Designing a minibinder against an Aureimonas BLUF domain

A binder for this site on the BLUF domain-containing protein from Aureimonas had to satisfy two kinds of chemistry at once. One part of the surface offered hydrophobic side chains bordered by charged ones. Another was a loop with exposed backbone groups, which need hydrogen-bond partners once water is pushed away. The design problem was to cover the first without stranding the polar atoms of the second.

The target sequence was: MNEEPLHTICYISMLLEEIPQRDVKRLAATFSASNLEVGITGCMGIRRREVMQVLEGPRDVVEDLFRRIQVDSRHVGITLMVSTGILRRRFDGWGMTELPYGAVVAVADQIRGIHGR

The starting binder, a 72-residue minibinder, was: MDPTLEYFGEDLYLFFLEKAYADYRDLLEELEAKLAASSSEEERARLEKDIEVVKRNLRYYREKIEEWKASQ

Backbone model:
Amino acid sequence: MNEEPLHTICYISMLLEEIPQRDVKRLAATFSASNLEVGITGCMGIRRREVMQVLEGPRDVVEDLFRRIQVDSRHVGITLMVSTGILRRRFDGWGMTELPYGAVVAVADQIRGIHGR
Amino acid sequence: MDPTLEYFGEDLYLFFLEKAYADYRDLLEELEAKLAASSSEEERARLEKDIEVVKRNLRYYREKIEEWKASQ
Repeated sequence: MNEEPLHTICYISMLLEEIPQRDVKRLAATFSASNLEVGITGCMGIRRREVMQVLEGPRDVVEDLFRRIQVDSRHVGITLMVSTGILRRRFDGWGMTELPYGAVVAVADQIRGIHGR
Repeated sequence: MDPTLEYFGEDLYLFFLEKAYADYRDLLEELEAKLAASSSEEERARLEKDIEVVKRNLRYYREKIEEWKASQ
């Protein structure tokens, strides 16, 4: 059994400007490459200016990435929905996969329901 | 509708807004301390940019909190 300590966070934010769907795909691919280099996996969904992201990885790496997200000038209103330890990645092999916004909401709900409180 | 309100609902909305505000206040204090201790012009410029983004988020949360309380 692999016992690497893993952590997940989910957050909501608002982009300052709506971006075209082509650029959303490009953004996800860029994030995927850089995330995999540091051991981060996850998903994101964008609905107009609304962003929801799920990130997974070693706790210190995930927390460091979240701090950089907090100072990213492209969005505002970054609200942490959940931050908790996990046993297994949901998105192993995927540095950042783009999903429909509602699918990311469902993932966030599942994480919150399992880890409650 | 505000996505935070949509996701958390009315019962938890203010709690999460105030938690996010407090998180950003803590980050601001950390960044201001780093700026005060820094002698590098490059690092100071980077910290000043980050501080501006943090302050924008603090204003965002303050406005949301005030709007919600006024509507109650």

All structures here were modelled, and every gain or loss in binding was a computed judgement of the predicted interface rather than a measurement.

In the starting model, binder helix 1 lay against a patch that included target I12, M14 and M81. Helix 2 ran past target R67 and Q70, and helix 3 followed the target from V71 through the loop to T79. Each variant was compared with the parent sequence, meaning the best design up to that point.

The first variant, D50P, replaced an aspartate in binder helix 3 that rested against target V71. It came out behind in the prediction and was dropped. Proline still touched V71, so the contacts did not explain the loss. It lacks both the charge of aspartate and the backbone NH that a helix uses for hydrogen bonding, and either could have mattered.

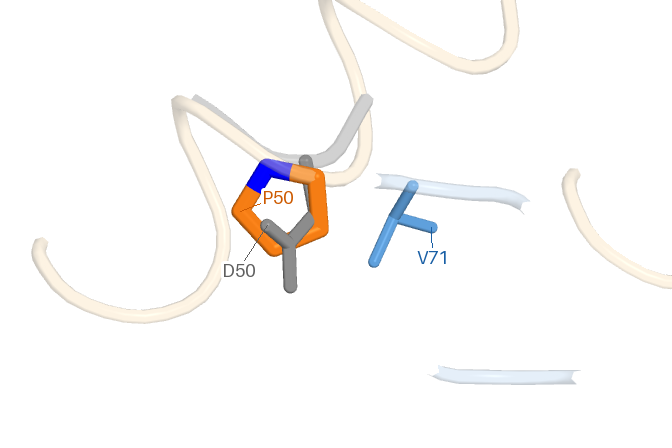
D50P beside target V71, with the old side chain in gray, the new one in orange and target residues in blue. Only one of the repeated predictions is pictured each time, with dashes for its possible hydrogen bonds; a bond that most other predictions lack is treated as absent in the text.

L27D changed a leucine in helix 2 that lay against target R67 and Q70. Predicted affinity fell sharply, and the binder could no longer be placed with confidence. An acid might seem a natural partner for arginine, but the long side chains of arginine and glutamine also offer nonpolar surface. Aspartate probably gave up that packing and put a charge in a partly sheltered spot.

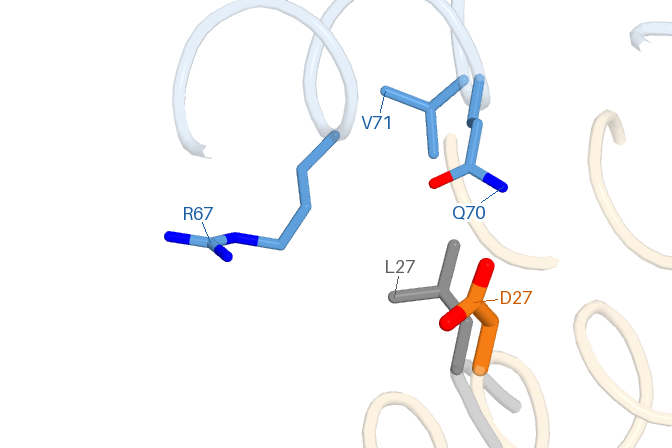
L27D with target R67, Q70 and V71.

R56P targeted an arginine in helix 3 that leaned on target S73 and hydrogen-bonded to the backbone of S73 and H75. This replacement was predicted to impair binding severely, and it yielded no reliable complex. Proline cannot donate those hydrogen bonds and tends to distort a helix, so it may have cost both the hold on the loop and the shape of the binder.

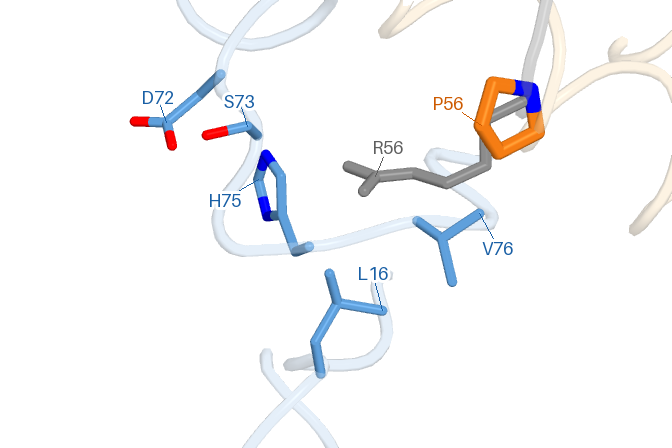
R56P with target L16, D72, S73, H75 and V76.

In F16R, arginine took the place of a helix 2 phenylalanine that only grazed target T79, L80, M81 and R112. The variant came out ahead in the prediction and became the parent sequence. Its one clear new feature was a positive charge near target R112, which would normally be unfavorable, so the contacts did not account for the gain. Possibly a flexible, polar side chain suited this position better than a ring with little to rest on.

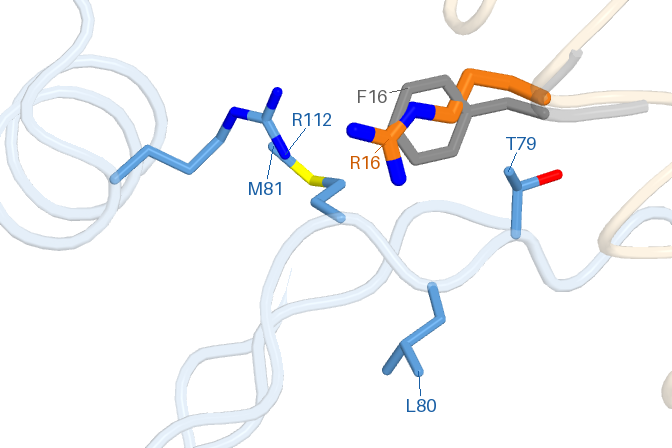
F16R with target T79, L80, M81 and R112.

V53L added one carbon to a helix 3 valine that sat against target V71 and S73. The change was expected to reduce affinity greatly, and the valine stayed. Leucine touched the same two residues and found no new partner. Its longer reach may have held helix 3 away from the loop, a reminder that a chemically conservative replacement can still be a poor geometric fit.

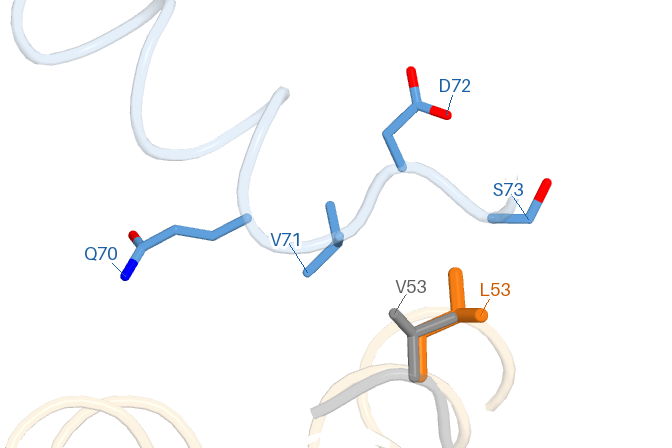
V53L with target Q70, V71, D72 and S73.

Y61F removed the hydroxyl from a helix 3 tyrosine that covered target G77 and made hydrogen bonds to T79 and to the backbone of G77 and I78. Predicted affinity rose, and the replacement joined R16 in the parent sequence. Phenylalanine kept the contact with G77 and lost all of those hydrogen bonds. A hydroxyl has to shed water to enter an interface, and this one may not have repaid that cost, whereas the ring could still lie close over a glycine.

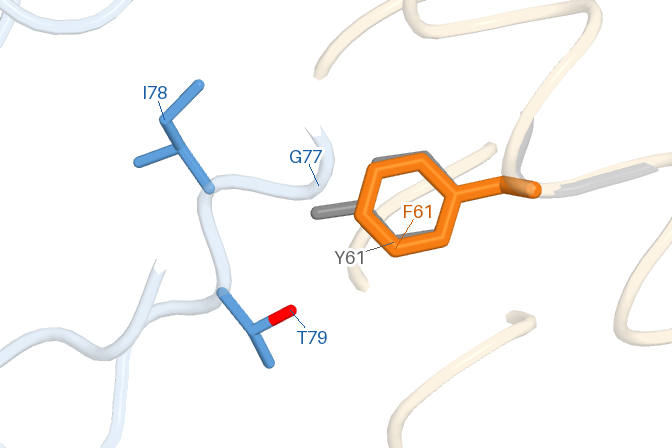
Y61F with target G77, I78 and T79.

R25E reversed the charge of a helix 2 residue that had no consistent contact with the target. Predicted binding was essentially unchanged, so the parent sequence kept its arginine. Glutamate found no target partner either, which suggested that the position lay too far from the interface for its charge to matter much.

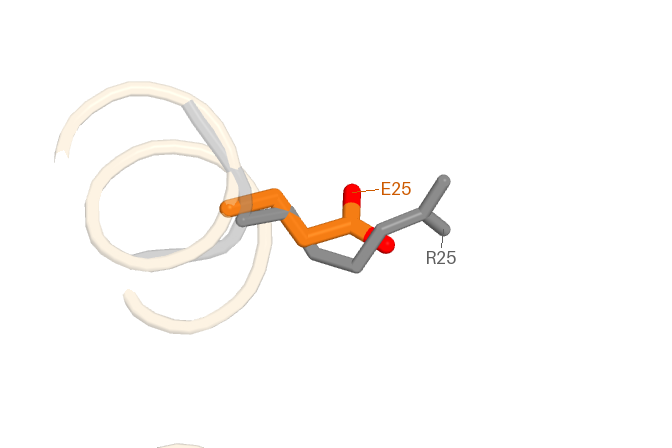
R25E, with no target residue near enough to be drawn.

T4V swapped a hydroxyl for a methyl group on a helix 1 threonine that lightly brushed target I12 and T79. It was predicted to improve binding and was carried forward. Valine now settled against both residues, and elsewhere binder Y24 picked up a contact with target I78. Because threonine and valine have nearly the same shape, the likely explanation was that a fully nonpolar side chain better suited the hydrophobic surface around target I12.

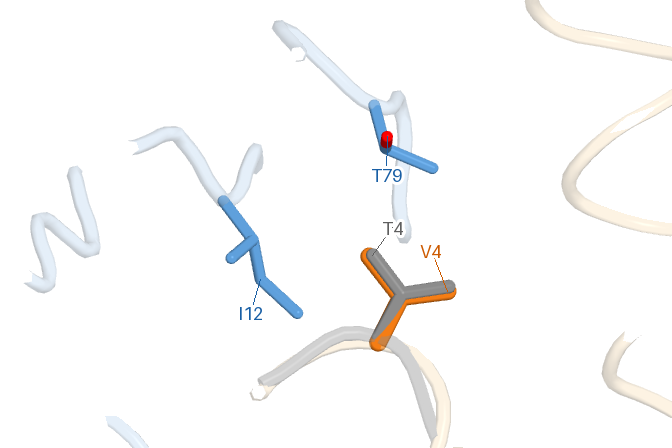
T4V with target I12 and T79.

L12N placed asparagine at a binder loop position where leucine made no lasting contact with the target. The variant came out level with the parent sequence in the prediction and was not kept. Asparagine also stayed clear of the target, so the change in polarity presumably had little to act on.

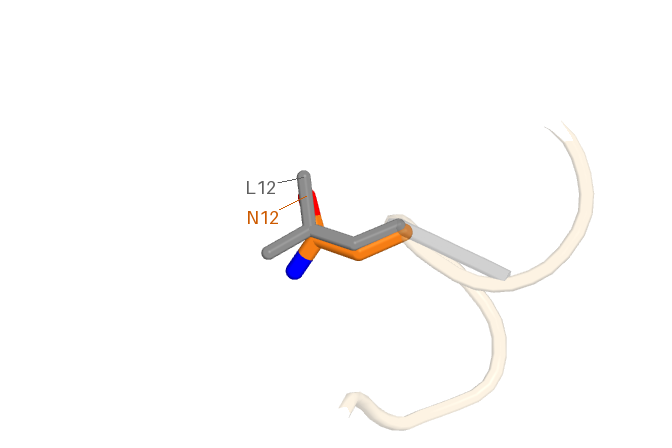
L12N, with no target residue close enough to appear.

D50Y returned to the binder aspartate beside target V71, this time with an aromatic ring. The variant fell far behind in the prediction, and its position on the target became uncertain. A neighboring valine might appear to invite a more hydrophobic partner, but the ring may have been too bulky. Like proline, tyrosine also removed the negative charge.

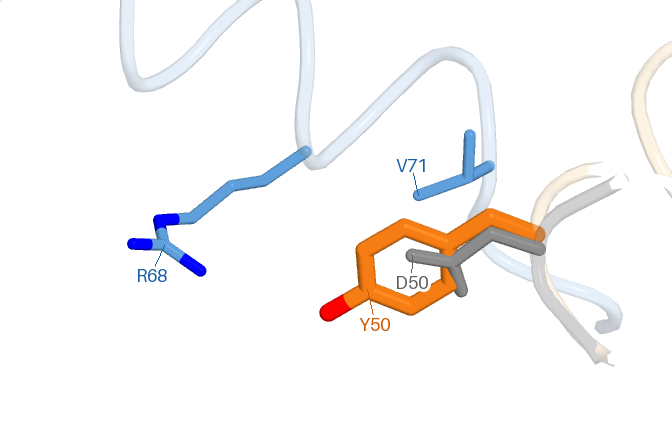
D50Y laid onto the earlier design's pose, with target R68 and V71.

D50M offered target V71 a flexible, unbranched side chain in place of the same aspartate. Predicted affinity dropped steeply, again without a trustworthy model of the complex. Since methionine is slimmer than tyrosine, ring bulk alone seemed an insufficient explanation. All three replacements had removed the carboxylate, which pointed toward charge, although no salt bridge from D50 to the target was seen.

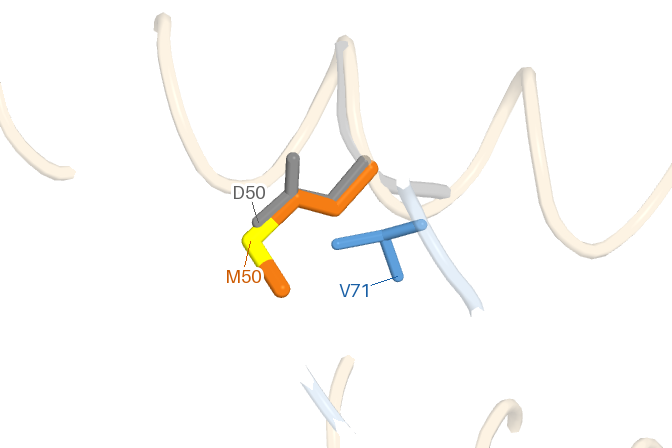
D50M laid onto the earlier design's pose, with target V71.

L31F enlarged a helix 2 leucine that only just reached target V71. No appreciable change in binding was predicted, and the leucine was retained. The ring did make firmer contact with V71, but binder Y24 lost its contact with target I78, and binder K34 came near the similarly charged target R67. These effects may have cancelled.

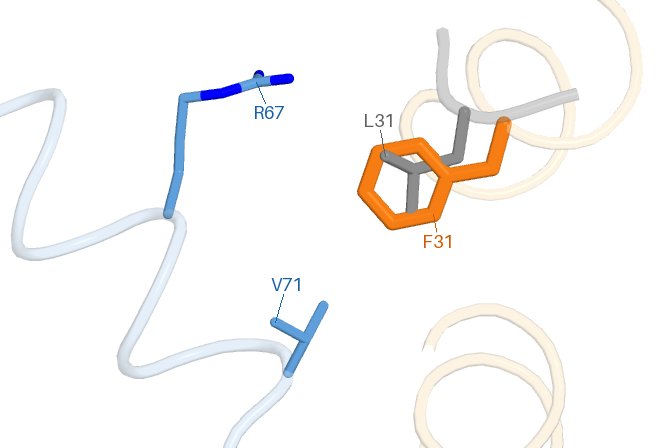
L31F with target R67 and V71.

F8A cut back a helix 1 phenylalanine that lay across target M81 and R112. The replacement was expected to enhance affinity, and it entered the parent sequence alongside V4, R16 and F61. Alanine itself hardly reached M81, but its neighbors gained: binder V4 met target M81, while binder Y7 reached target M52 and hydrogen-bonded to the backbone of A108. Binder R16 was no longer close to target R112, though binder Y24 lost touch with target I78. The ring had probably acted as a wedge, and its removal let helix 1 seat more closely.

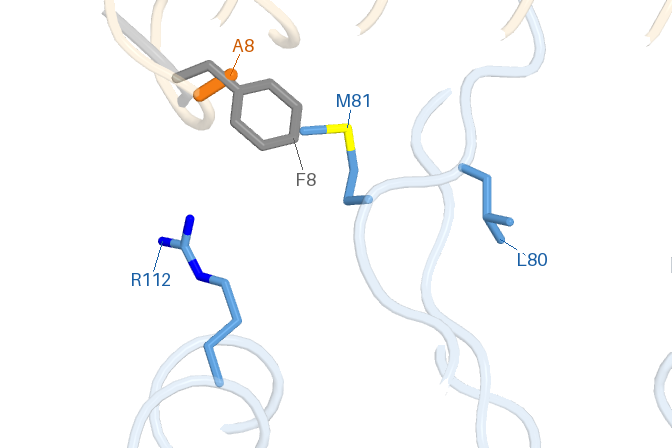
F8A with target L80, M81 and R112.

A20S added a hydroxyl to a helix 2 alanine that skimmed target I78 and T79. The prediction put it on a par with the parent sequence, which stayed as it was. Serine also grazed target L80 but formed no hydrogen bond to the target. There was apparently room for the extra atom and little for it to do.

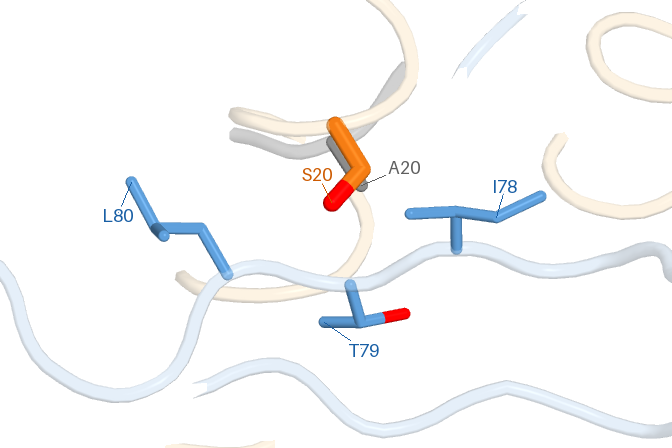
A20S with target I78, T79 and L80.

A20T tried a branched side chain in place of that alanine, still at the fringe of target I78 and T79. Predicted affinity held steady, and alanine again remained. Threonine made the same faint contacts, suggesting that small side chains were roughly interchangeable here.

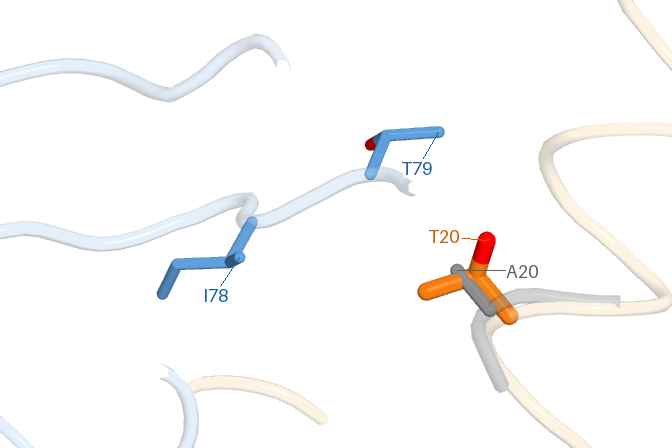
A20T with target I78 and T79.

D50E lengthened the binder aspartate next to target V71 by one methylene group. It was predicted to leave binding about the same and was not adopted. Glutamate kept the V71 contact, while binder Y7 lost its packing against target D109. Of the four replacements at position 50, only this one kept the negative charge and only this one was tolerated. That supported a preference for an acid, whether for the positively charged target surface nearby or for the binder's own structure.

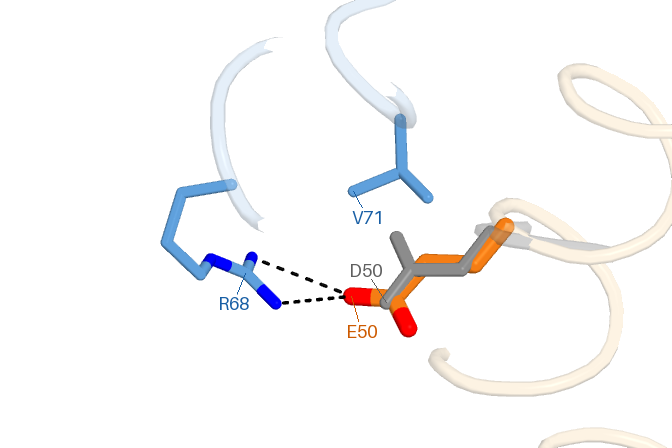
D50E with target R68 and V71.

M1K changed the binder's first residue, a methionine in marginal contact with target E50. The variant came out neither ahead nor behind in the prediction, so it was set aside. Lysine remained just as distant and formed no salt bridge. A chain end is often mobile, which may be why the opposite charges did not pair.

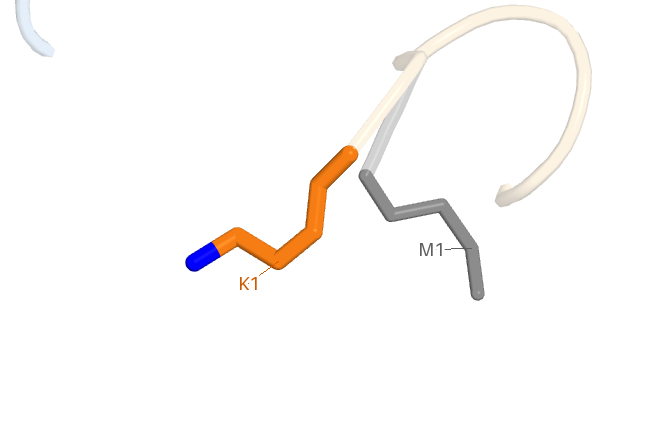
M1K, with no target residue within drawing distance.

A20W put tryptophan in place of the binder alanine bordering target I78 and T79. It was predicted to impair binding heavily and was discarded. The new ring pressed against target T79 and M81 and hydrogen-bonded to the backbone of L80. However, binder R16 lost the hydrogen bond it had by then formed to that same backbone and moved back near target R112. Binder Y7 lost its packing and its backbone hydrogen bond with target D109. Unlike serine and threonine, tryptophan seemed large enough to displace more valuable contacts than it made.

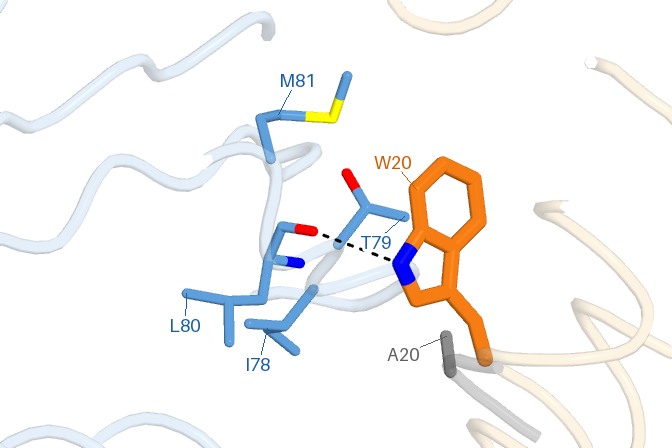
A20W with target I78, T79, L80 and M81.

Y24H substituted a smaller ring for a helix 2 tyrosine that lay against target Q70 and hydrogen-bonded to its backbone. Affinity was expected to stay much the same, and the tyrosine was kept. Histidine lost the hydrogen bond but still touched Q70, and both it and binder F61 gained contact with target I78. Binder Y7 lost its bond to the backbone of target A108. The added packing plausibly offset the missing hydrogen bonds.

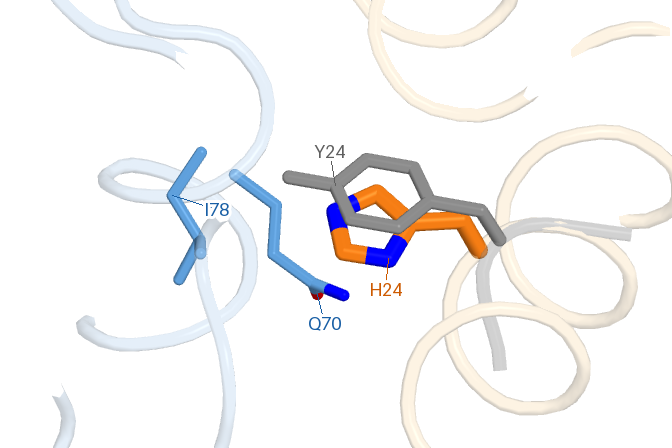
Y24H with target Q70 and I78.

The best design overall carried T4V, F8A, F16R and Y61F. It came out far ahead of the starting binder in the prediction, with a confidently modelled interface.

Its sequence was: MDPVLEYAGEDLYLFRLEKAYADYRDLLEELEAKLAASSSEEERARLEKDIEVVKRNLRYFREKIEEWKASQ

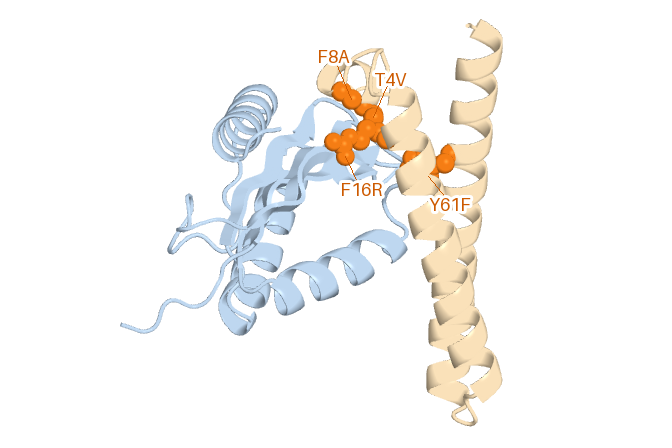
The whole final complex, with the target in pale blue, the binder in pale orange and the side chains that differ from the start as orange spheres.

Taken together, the predictions favored a closely seated helix 1 over the target's hydrophobic patch. Binder P3 and V4 covered target I12, with P3 also on M14 and V4 on T79 and M81. Binder Y7 made the widest set of contacts, touching target I12, M52, M81, V105 and A108 and hydrogen-bonding to A108, D109 and R112, while binder E6 paired with target R47. P3, E6 and Y7 were never replaced, so their importance rested on the models alone. Nearby, the predictions favored a nonpolar residue at binder position 4, small ones at 8 and 20, and arginine at 16, which in the final model hydrogen-bonded to the backbone of target L80 and M81.

Along the target helix and loop, the predictions favored leucine at binder position 27 against target Q70, tyrosine or histidine at 24, an acid at 50 and a compact valine at 53 beside target V71, and phenylalanine at 61 over target G77. Binder R56 and N57 supplied hydrogen bonds to the loop backbone, Y60 covered target V76 and G77, and E30 paired with target R67. The changes to avoid were proline in helix 3, an acid in place of L27, loss of the acid at 50, and added bulk at 53 or a large ring at 8 or 20. An extra contact was of little predicted value when it came at the expense of its neighbors.